# Substitutions in a minibinder against a Perkinsus N-acetyltransferase domain-containing protein

A helix-borne phenylalanine stands out in the glutamate-rich site on this target, an N-acetyltransferase domain-containing protein from Perkinsus. All structures here are models, and the binding effects estimated from them have not been tested experimentally.

Target sequence, possibly one domain of the protein: MRINEHTRLEGRVCILVPYTKEMVDTYNSWMSGSEELRTETESELLTLEEEYEMQASWREDEDKLTFIVLDRDVEPDPNLGTIAAGGGMCGDVNCFVSEVDDDDDKHPGRTIREGEISVMTAVASSRHKGIAREAVTMMEEYCKDKLHIDRFIAKIRLSNHASRDLFKSLGYEEVKIVKCFNEVHCIKSLI

Starting 65-residue minibinder, the first working design: MSKEEENSKIRKAMIEKVQEYFRELRKENGDAGLTDSQRESMRRLVRRHFQNRRFSLEALKILEQ

Structure prediction before any mutation:
Amino acid sequence: MRINEHTRLEGRVCILVPYTKEMVDTYNSWMSGSEELRTETESELLTLEEEYEMQASWREDEDKLTFIVLDRDVEPDPNLGTIAAGGGMCGDVNCFVSEVDDDDDKHPGRTIREGEISVMTAVASSRHKGIAREAVTMMEEYCKDKLHIDRFIAKIRLSNHASRDLFKSLGYEEVKIVKCFNEVHCIKSLI
Amino acid sequence: MSKEEENSKIRKAMIEKVQEYFRELRKENGDAGLTDSQRESMRRLVRRHFQNRRFSLEALKILEQ
Repeated sequence: MRINEHTRLEGRVCILVPYTKEMVDTYNSWMSGSEELRTETESELLTLEEEYEMQASWREDEDKLTFIVLDRDVEPDPNLGTIAAGGGMCGDVNCFVSEVDDDDDKHPGRTIREGEISVMTAVASSRHKGIAREAVTMMEEYCKDKLHIDRFIAKIRLSNHASRDLFKSLGYEEVKIVKCFNEVHCIKSLI
Repeated sequence: MSKEEENSKIRKAMIEKVQEYFRELRKENGDAGLTDSQRESMRRLVRRHFQNRRFSLEALKILEQ
């Protein structure tokens, strides 16, 4: 999605910035450098060329909003330009937007704008500092304002207790287990 | 494990999960099969779990046949 291409969201511990082509080398280095990270995200091992193609596809996908997360304690990379000033890349936060039918019988025929939130902290030293929590909070506020999201959903592996605890602390409720995906669905309704 | 072996394992596991999901949806619908709304939801599910666009399109061709 291109809506955020000039947006910079400043938090106390992190900064959210657009995912640009200049960031692809670093993103690929995270993914290619960690089998554990690929397993946790169910991601393929991509060549650098394939990673550039994927970044371009995410930018053109009108249903997917991506921010890169900067850790304020990490040295900024001057090659990323002034939009990426104030911190170093440590992960991403995404919102995948869909129109879904409301399962609630109160409003038959009503559709819901649902935002699926995901967050990844790729840099180990950036974990356990409140960065993921702040990044999700800022993403939620942005998506509520700009995308008119009615409800957020997080789809979390059953074994990922850290992520389940994080989203619970953000006001999400675990409402459904999908066994075939080994996932729990966690919902935060705004309406 | 080689790059090709790792990626093949990931792709196979994701296809199997989606096949199981479709099987469960068909059970819920009985003889009616999948609705158009459920087919659209399925395409979105595949796109969310298959970040590789080429693989996502190939998986949809297999799963919709």

Variant 1. Entry for Ile10Arg + Arg53Phe: relative to the working design, predicted binding improves. In binder helix 1, Ile10 rests against target Glu44, whereas Arg10 hydrogen-bonds to target Thr39 and the Ser43 backbone, despite lying against like-charged Arg38. In the binder loop, Arg53 only grazes target Ser57, while Phe53 lies against target Glu42 and Glu44. Either substitution could explain the gain, and both carry forward.

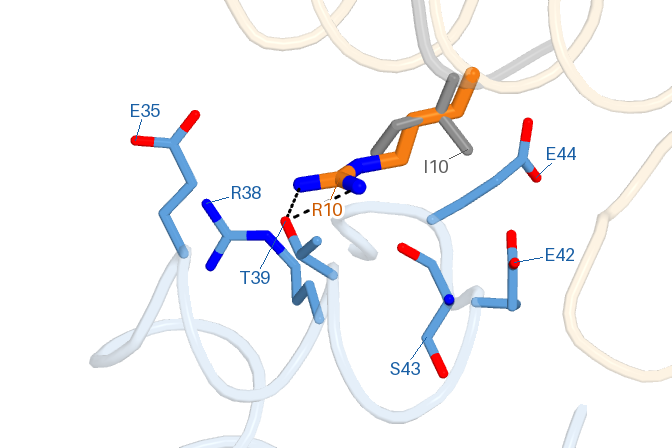
Ile10Arg with target Arg38, Thr39, Ser43 and Glu44, showing the old side chain in gray, the new in orange and target residues in blue. Throughout, dashed lines are the polar contacts of just the one model drawn; the text goes by what most predictions agree on, which may be fewer bonds.

Variant 2. Consequence of Asn7Phe + Arg11Gln: greatly weakened predicted binding. Binder Asn7 hydrogen-bonds to the target Leu45 backbone, and binder Arg11 forms a salt bridge with target Glu44. The variant has no reliable placement on the target, plausibly because phenylalanine cannot make that hydrogen bond and glutamine lacks the charge.

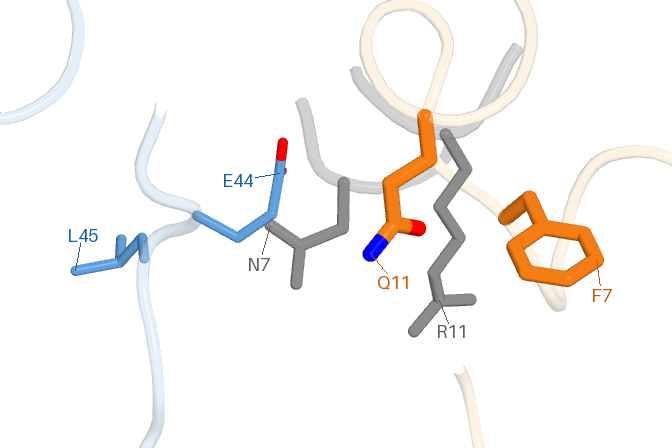
Asn7Phe + Arg11Gln with target Glu44 and Leu45.

Variant 3. Grafting Glu6Met + Glu20Lys + Ser37Val onto the working design is predicted to loosen its grip severely. The original residues form, respectively, a salt bridge with target Arg38, a contact with Cys180 and a hydrogen bond to Asp101. Methionine and valine cannot supply those polar interactions, but no dependable complex emerges to show which loss matters.

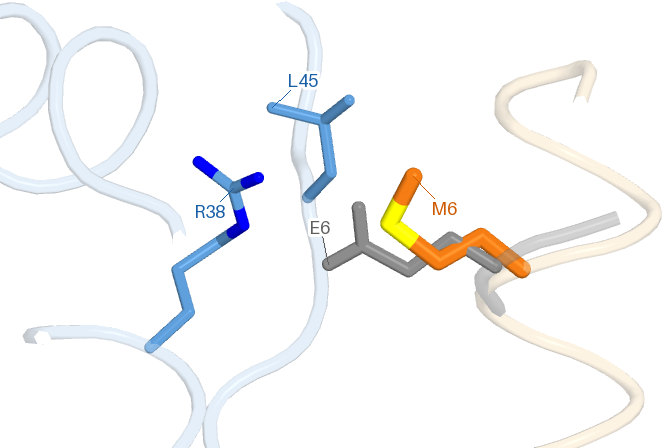
Glu6Met with target Arg38 and Leu45.

Variant 4. What Glu6Asp + Asn7Asp + Arg10Trp does to predicted binding is reduce it sharply. The shorter Asp6 loses target Arg38, Asp7 loses the bond to the target Leu45 backbone, and Trp10 trades hydrogen bonds for packing against target Ser43 and Glu44. The binder shifts, and its new contacts elsewhere apparently fail to compensate.

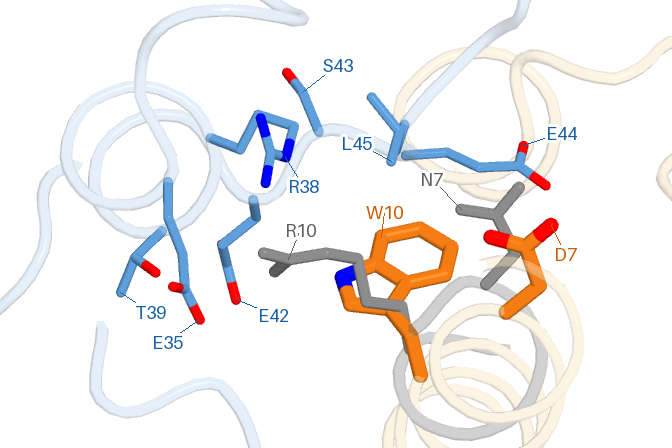
Asn7Asp + Arg10Trp with target Arg38, Thr39, Ser43, Glu44 and Leu45.

Variant 5. Entry for Gln51Ser + Asn52Leu: predicted binding persists essentially unchanged. Binder loop position 51 leaves target Lys64 and Phe96 to hydrogen-bond with Glu44. Position 52 exchanges hydrogen bonds to target Thr41, Ser43 and Glu44 for packing against Leu46, Glu50, Glu53 and Met54. The trade appears even, and the working design stays as it is.

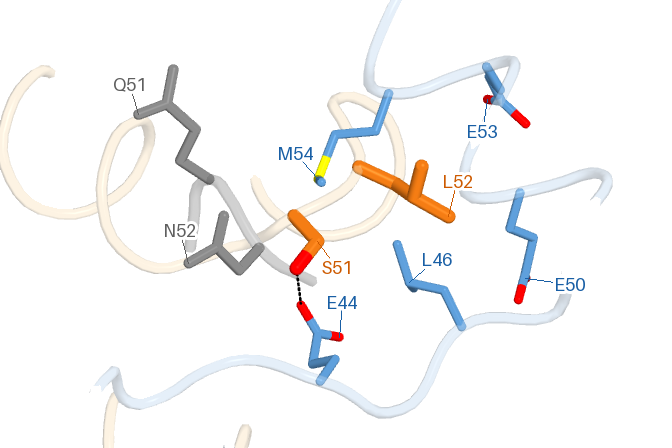
Gln51Ser + Asn52Leu with target Glu44, Leu46, Glu50, Glu53 and Met54, the old binder overlaid on the new pose.

Variant 6. Consequence of Glu6Arg + Arg11Leu: much weaker predicted binding. The binder loses the side chains that pair with target Arg38 and Glu44, and its position becomes uncertain. Arg6 may also repel target Arg38, though this is only an inference from charge.

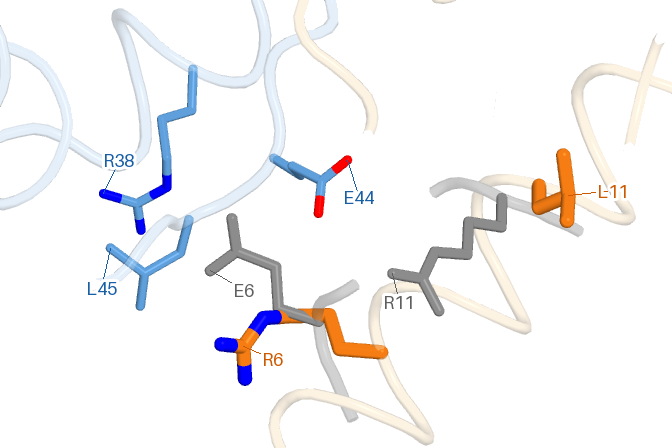
Glu6Arg + Arg11Leu with target Arg38, Glu44 and Leu45.

Variant 7. Grafting Lys3Phe + Arg10Asn + Leu45Val onto the working design greatly loosens its modeled grip. Phe3 keeps the packing along target Leu45 to Thr47 but drops the salt bridge to Glu50. Asn10, probably too short to replace arginine, makes no lasting contact. In binder helix 2, Val45 still meets target Phe181, so the lost polar interactions are the likelier cause.

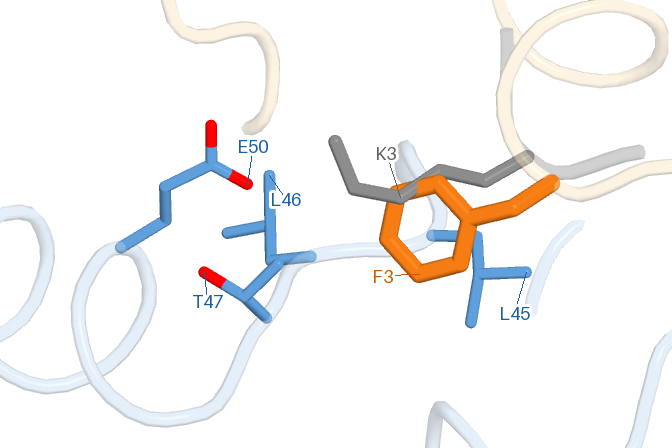
Lys3Phe with target Leu45, Leu46, Thr47 and Glu50.

Variant 8. What Lys3Gln + His49Gln + Ser56Thr does to predicted binding is improve it. Gln3 replaces the salt bridge to target Glu50 with a hydrogen bond and adds another to the target Leu45 backbone, as suits an amide that can both donate and accept. Gln49 touches target Phe181, as histidine does, and Thr56 in helix 3 has no stable target contact. No substitution is isolated, and all three join the working design.

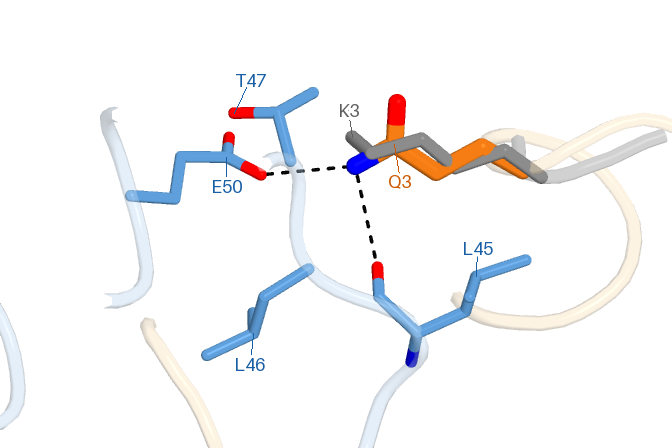
Lys3Gln with target Leu45, Leu46, Thr47 and Glu50.

Variant 9. Entry for Val18Asn + Arg54Ala: relative to the new working design, predicted binding deteriorates sharply. Binder Val18 sits against target Phe181, which polar Asn18 hardly reaches. Binder Arg54 forms salt bridges with target Glu50 and Glu53, while Ala54 holds no contact. Both nonpolar packing and charge pairing are lost, and either could matter.

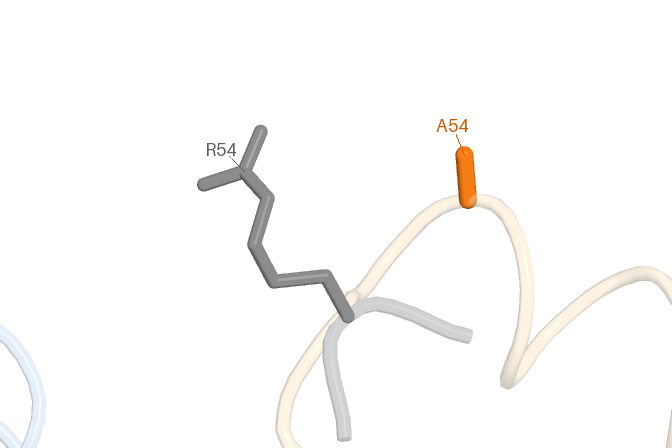
Arg54Ala, the old binder overlaid on the new pose, with no target residue near enough to draw.

Variant 10. Consequence of Gln3Val + Gln49Ala + Phe53Lys: weakened predicted binding. Val3 still touches target Leu45 but cannot make glutamine's hydrogen bonds. The small Ala49 loses target Phe181, and Lys53 leaves target Glu44 to brush Ser57. A positive charge at binder position 53 seems to find no partner, even on this acidic surface.

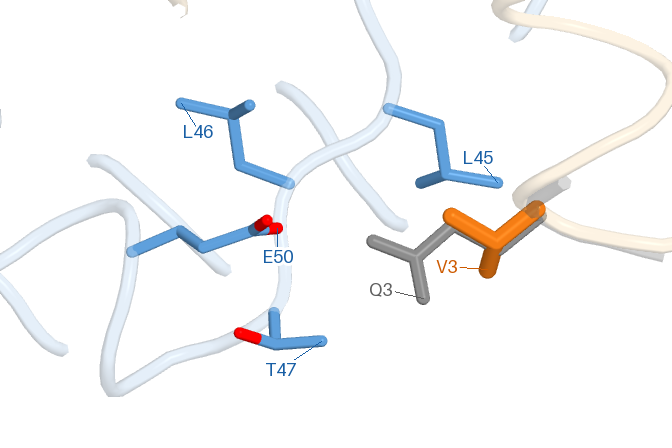
Gln3Val with target Leu45, Leu46, Thr47 and Glu50.

Variant 11. Grafting Asn52Pro + Phe53Lys onto the working design is expected to loosen its grip drastically. Pro52, lacking both a side-chain amide and a backbone NH, loses the hydrogen bonds to target Thr41, Ser43 and Glu44, while Lys53 has no settled contact. Unlike leucine in variant 5, proline gains almost no packing in return, which may contribute to the loss.

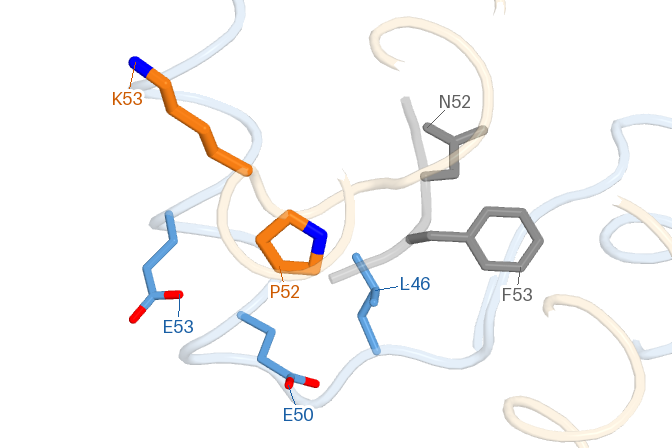
Asn52Pro + Phe53Lys with target Leu46, Glu50 and Glu53, the old binder overlaid on the new pose.

Variant 12. What Asn7Asp + Glu20Ala + Phe53Tyr does to predicted binding is reduce it greatly. Binder Asn7 and Phe53 both lie against target Glu44, and binder Glu20 against target Cys180. Asp7 could bring negative charge close to that glutamate, but the complex is too uncertain to show new contacts.

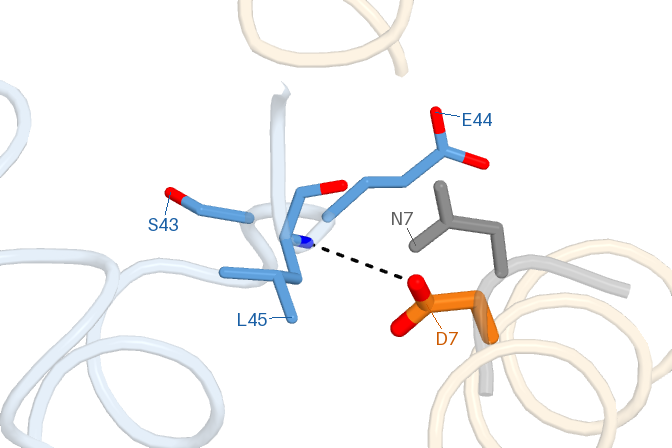
Asn7Asp with target Ser43, Glu44 and Leu45.

Variant 13. Entry for Met14Phe + Leu45Ile + Gln49Asp: predicted binding deteriorates severely. Binder Met14 fits against target Glu42, which the more rigid Phe14 only skims. Binder Leu45 and Gln49 both contact target Phe181, but Ile45 scarcely does and Asp49 disengages. Side-chain shape may matter here, and a carboxylate is generally a poor partner for an aromatic face.

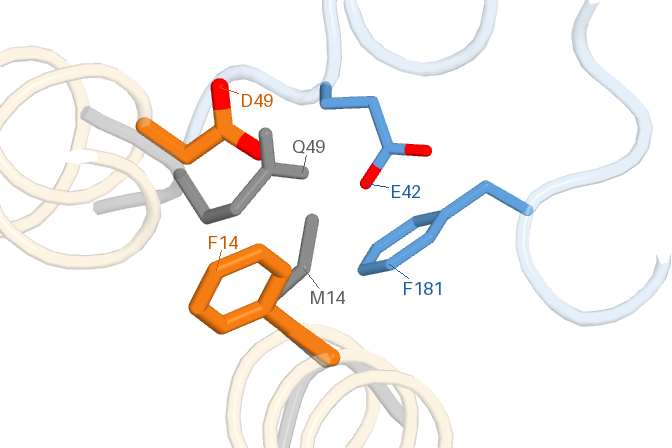
Met14Phe + Gln49Asp with target Glu42 and Phe181.

Variant 14. Consequence of Gln3Tyr + Arg44Tyr + Phe53His: far weaker predicted binding. Tyr3 lies along target Leu45 to Thr47 without glutamine's hydrogen bonds, and His53 loses target Glu44. Binder Tyr44 meets target Asp63 and Ser98, where arginine makes little contact, but this apparently cannot offset the losses.

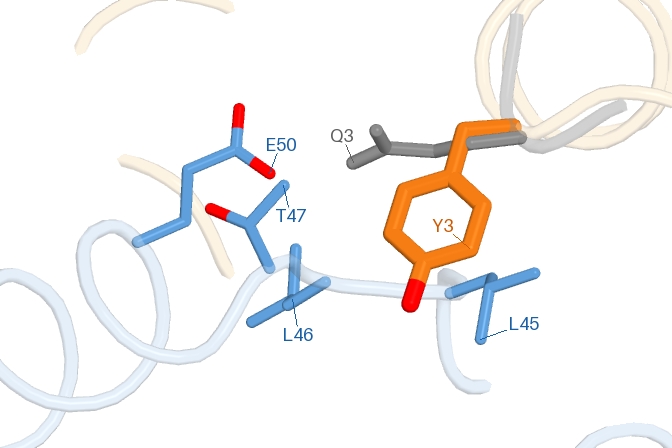
Gln3Tyr with target Leu45, Leu46, Thr47 and Glu50.

Variant 15. Grafting Asn7Tyr + Phe53Met onto the working design sharply loosens its predicted grip. Both replaced residues contact target Glu44, and the variant has no trustworthy bound arrangement. As in variant 2, a bulky ring replaces the amide that bonds to the target Leu45 backbone, although Met53 may share the responsibility.

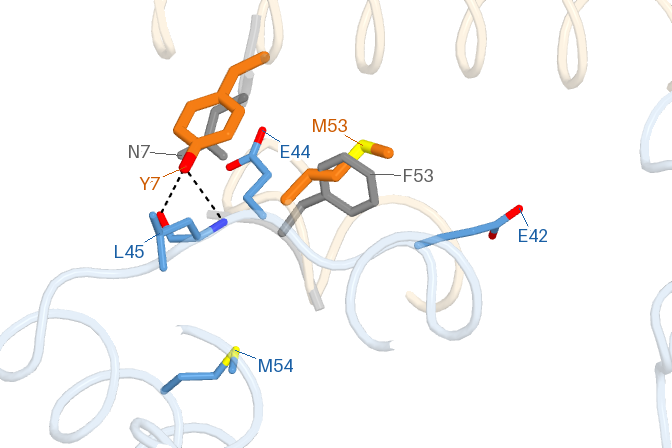
Asn7Tyr + Phe53Met with target Glu42, Glu44, Leu45 and Met54.

The best design overall is variant 8, which carries Lys3Gln + Ile10Arg + His49Gln + Arg53Phe + Ser56Thr and is predicted to bind far better than the start.

Final sequence: MSQEEENSKRRKAMIEKVQEYFRELRKENGDAGLTDSQRESMRRLVRRQFQNFRFTLEALKILEQ

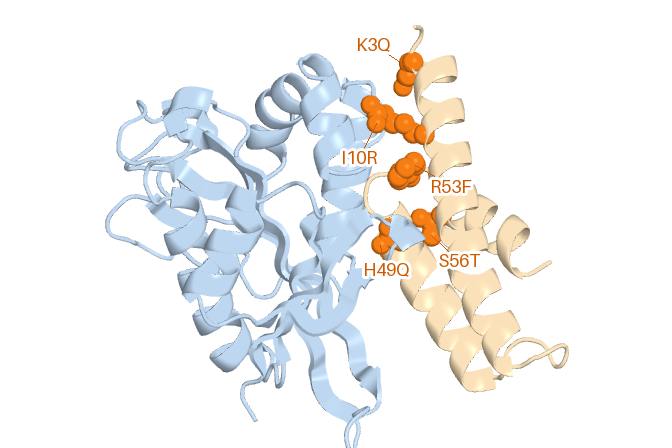
The final complex, with the target in pale blue, the binder in pale orange and side chains that differ from the start as orange spheres.

The predictions favor a binder whose first helix meets the target stretch from Arg38 to Glu50 with well-placed polar groups. That means amides at binder positions 3 and 7 for the target Leu45 backbone, glutamate at 6 for target Arg38, and arginines at 10 and 11 for target Thr39 and Glu44. In the binder loop, they favor phenylalanine at 53 and arginine at 54, the latter pairing with target Glu50 and Glu53. Position 52 can hydrogen-bond as asparagine or, alongside Ser51, pack as leucine.

Around target Phe181, the models favor uncharged binder Val18, Leu45 and Gln49, with flexible Met14 nearby on target Glu42. Binder Lys17, Tyr21 and Arg48 also line the interface but are never varied.

Because the substitutions come in groups, each preference is an inference. The predictions argue against aromatic rings at binder positions 3, 7 and 10, aspartate at 7 or 49, proline at 52, basic residues at 53, and removing the salt bridges at 6, 11 and 54.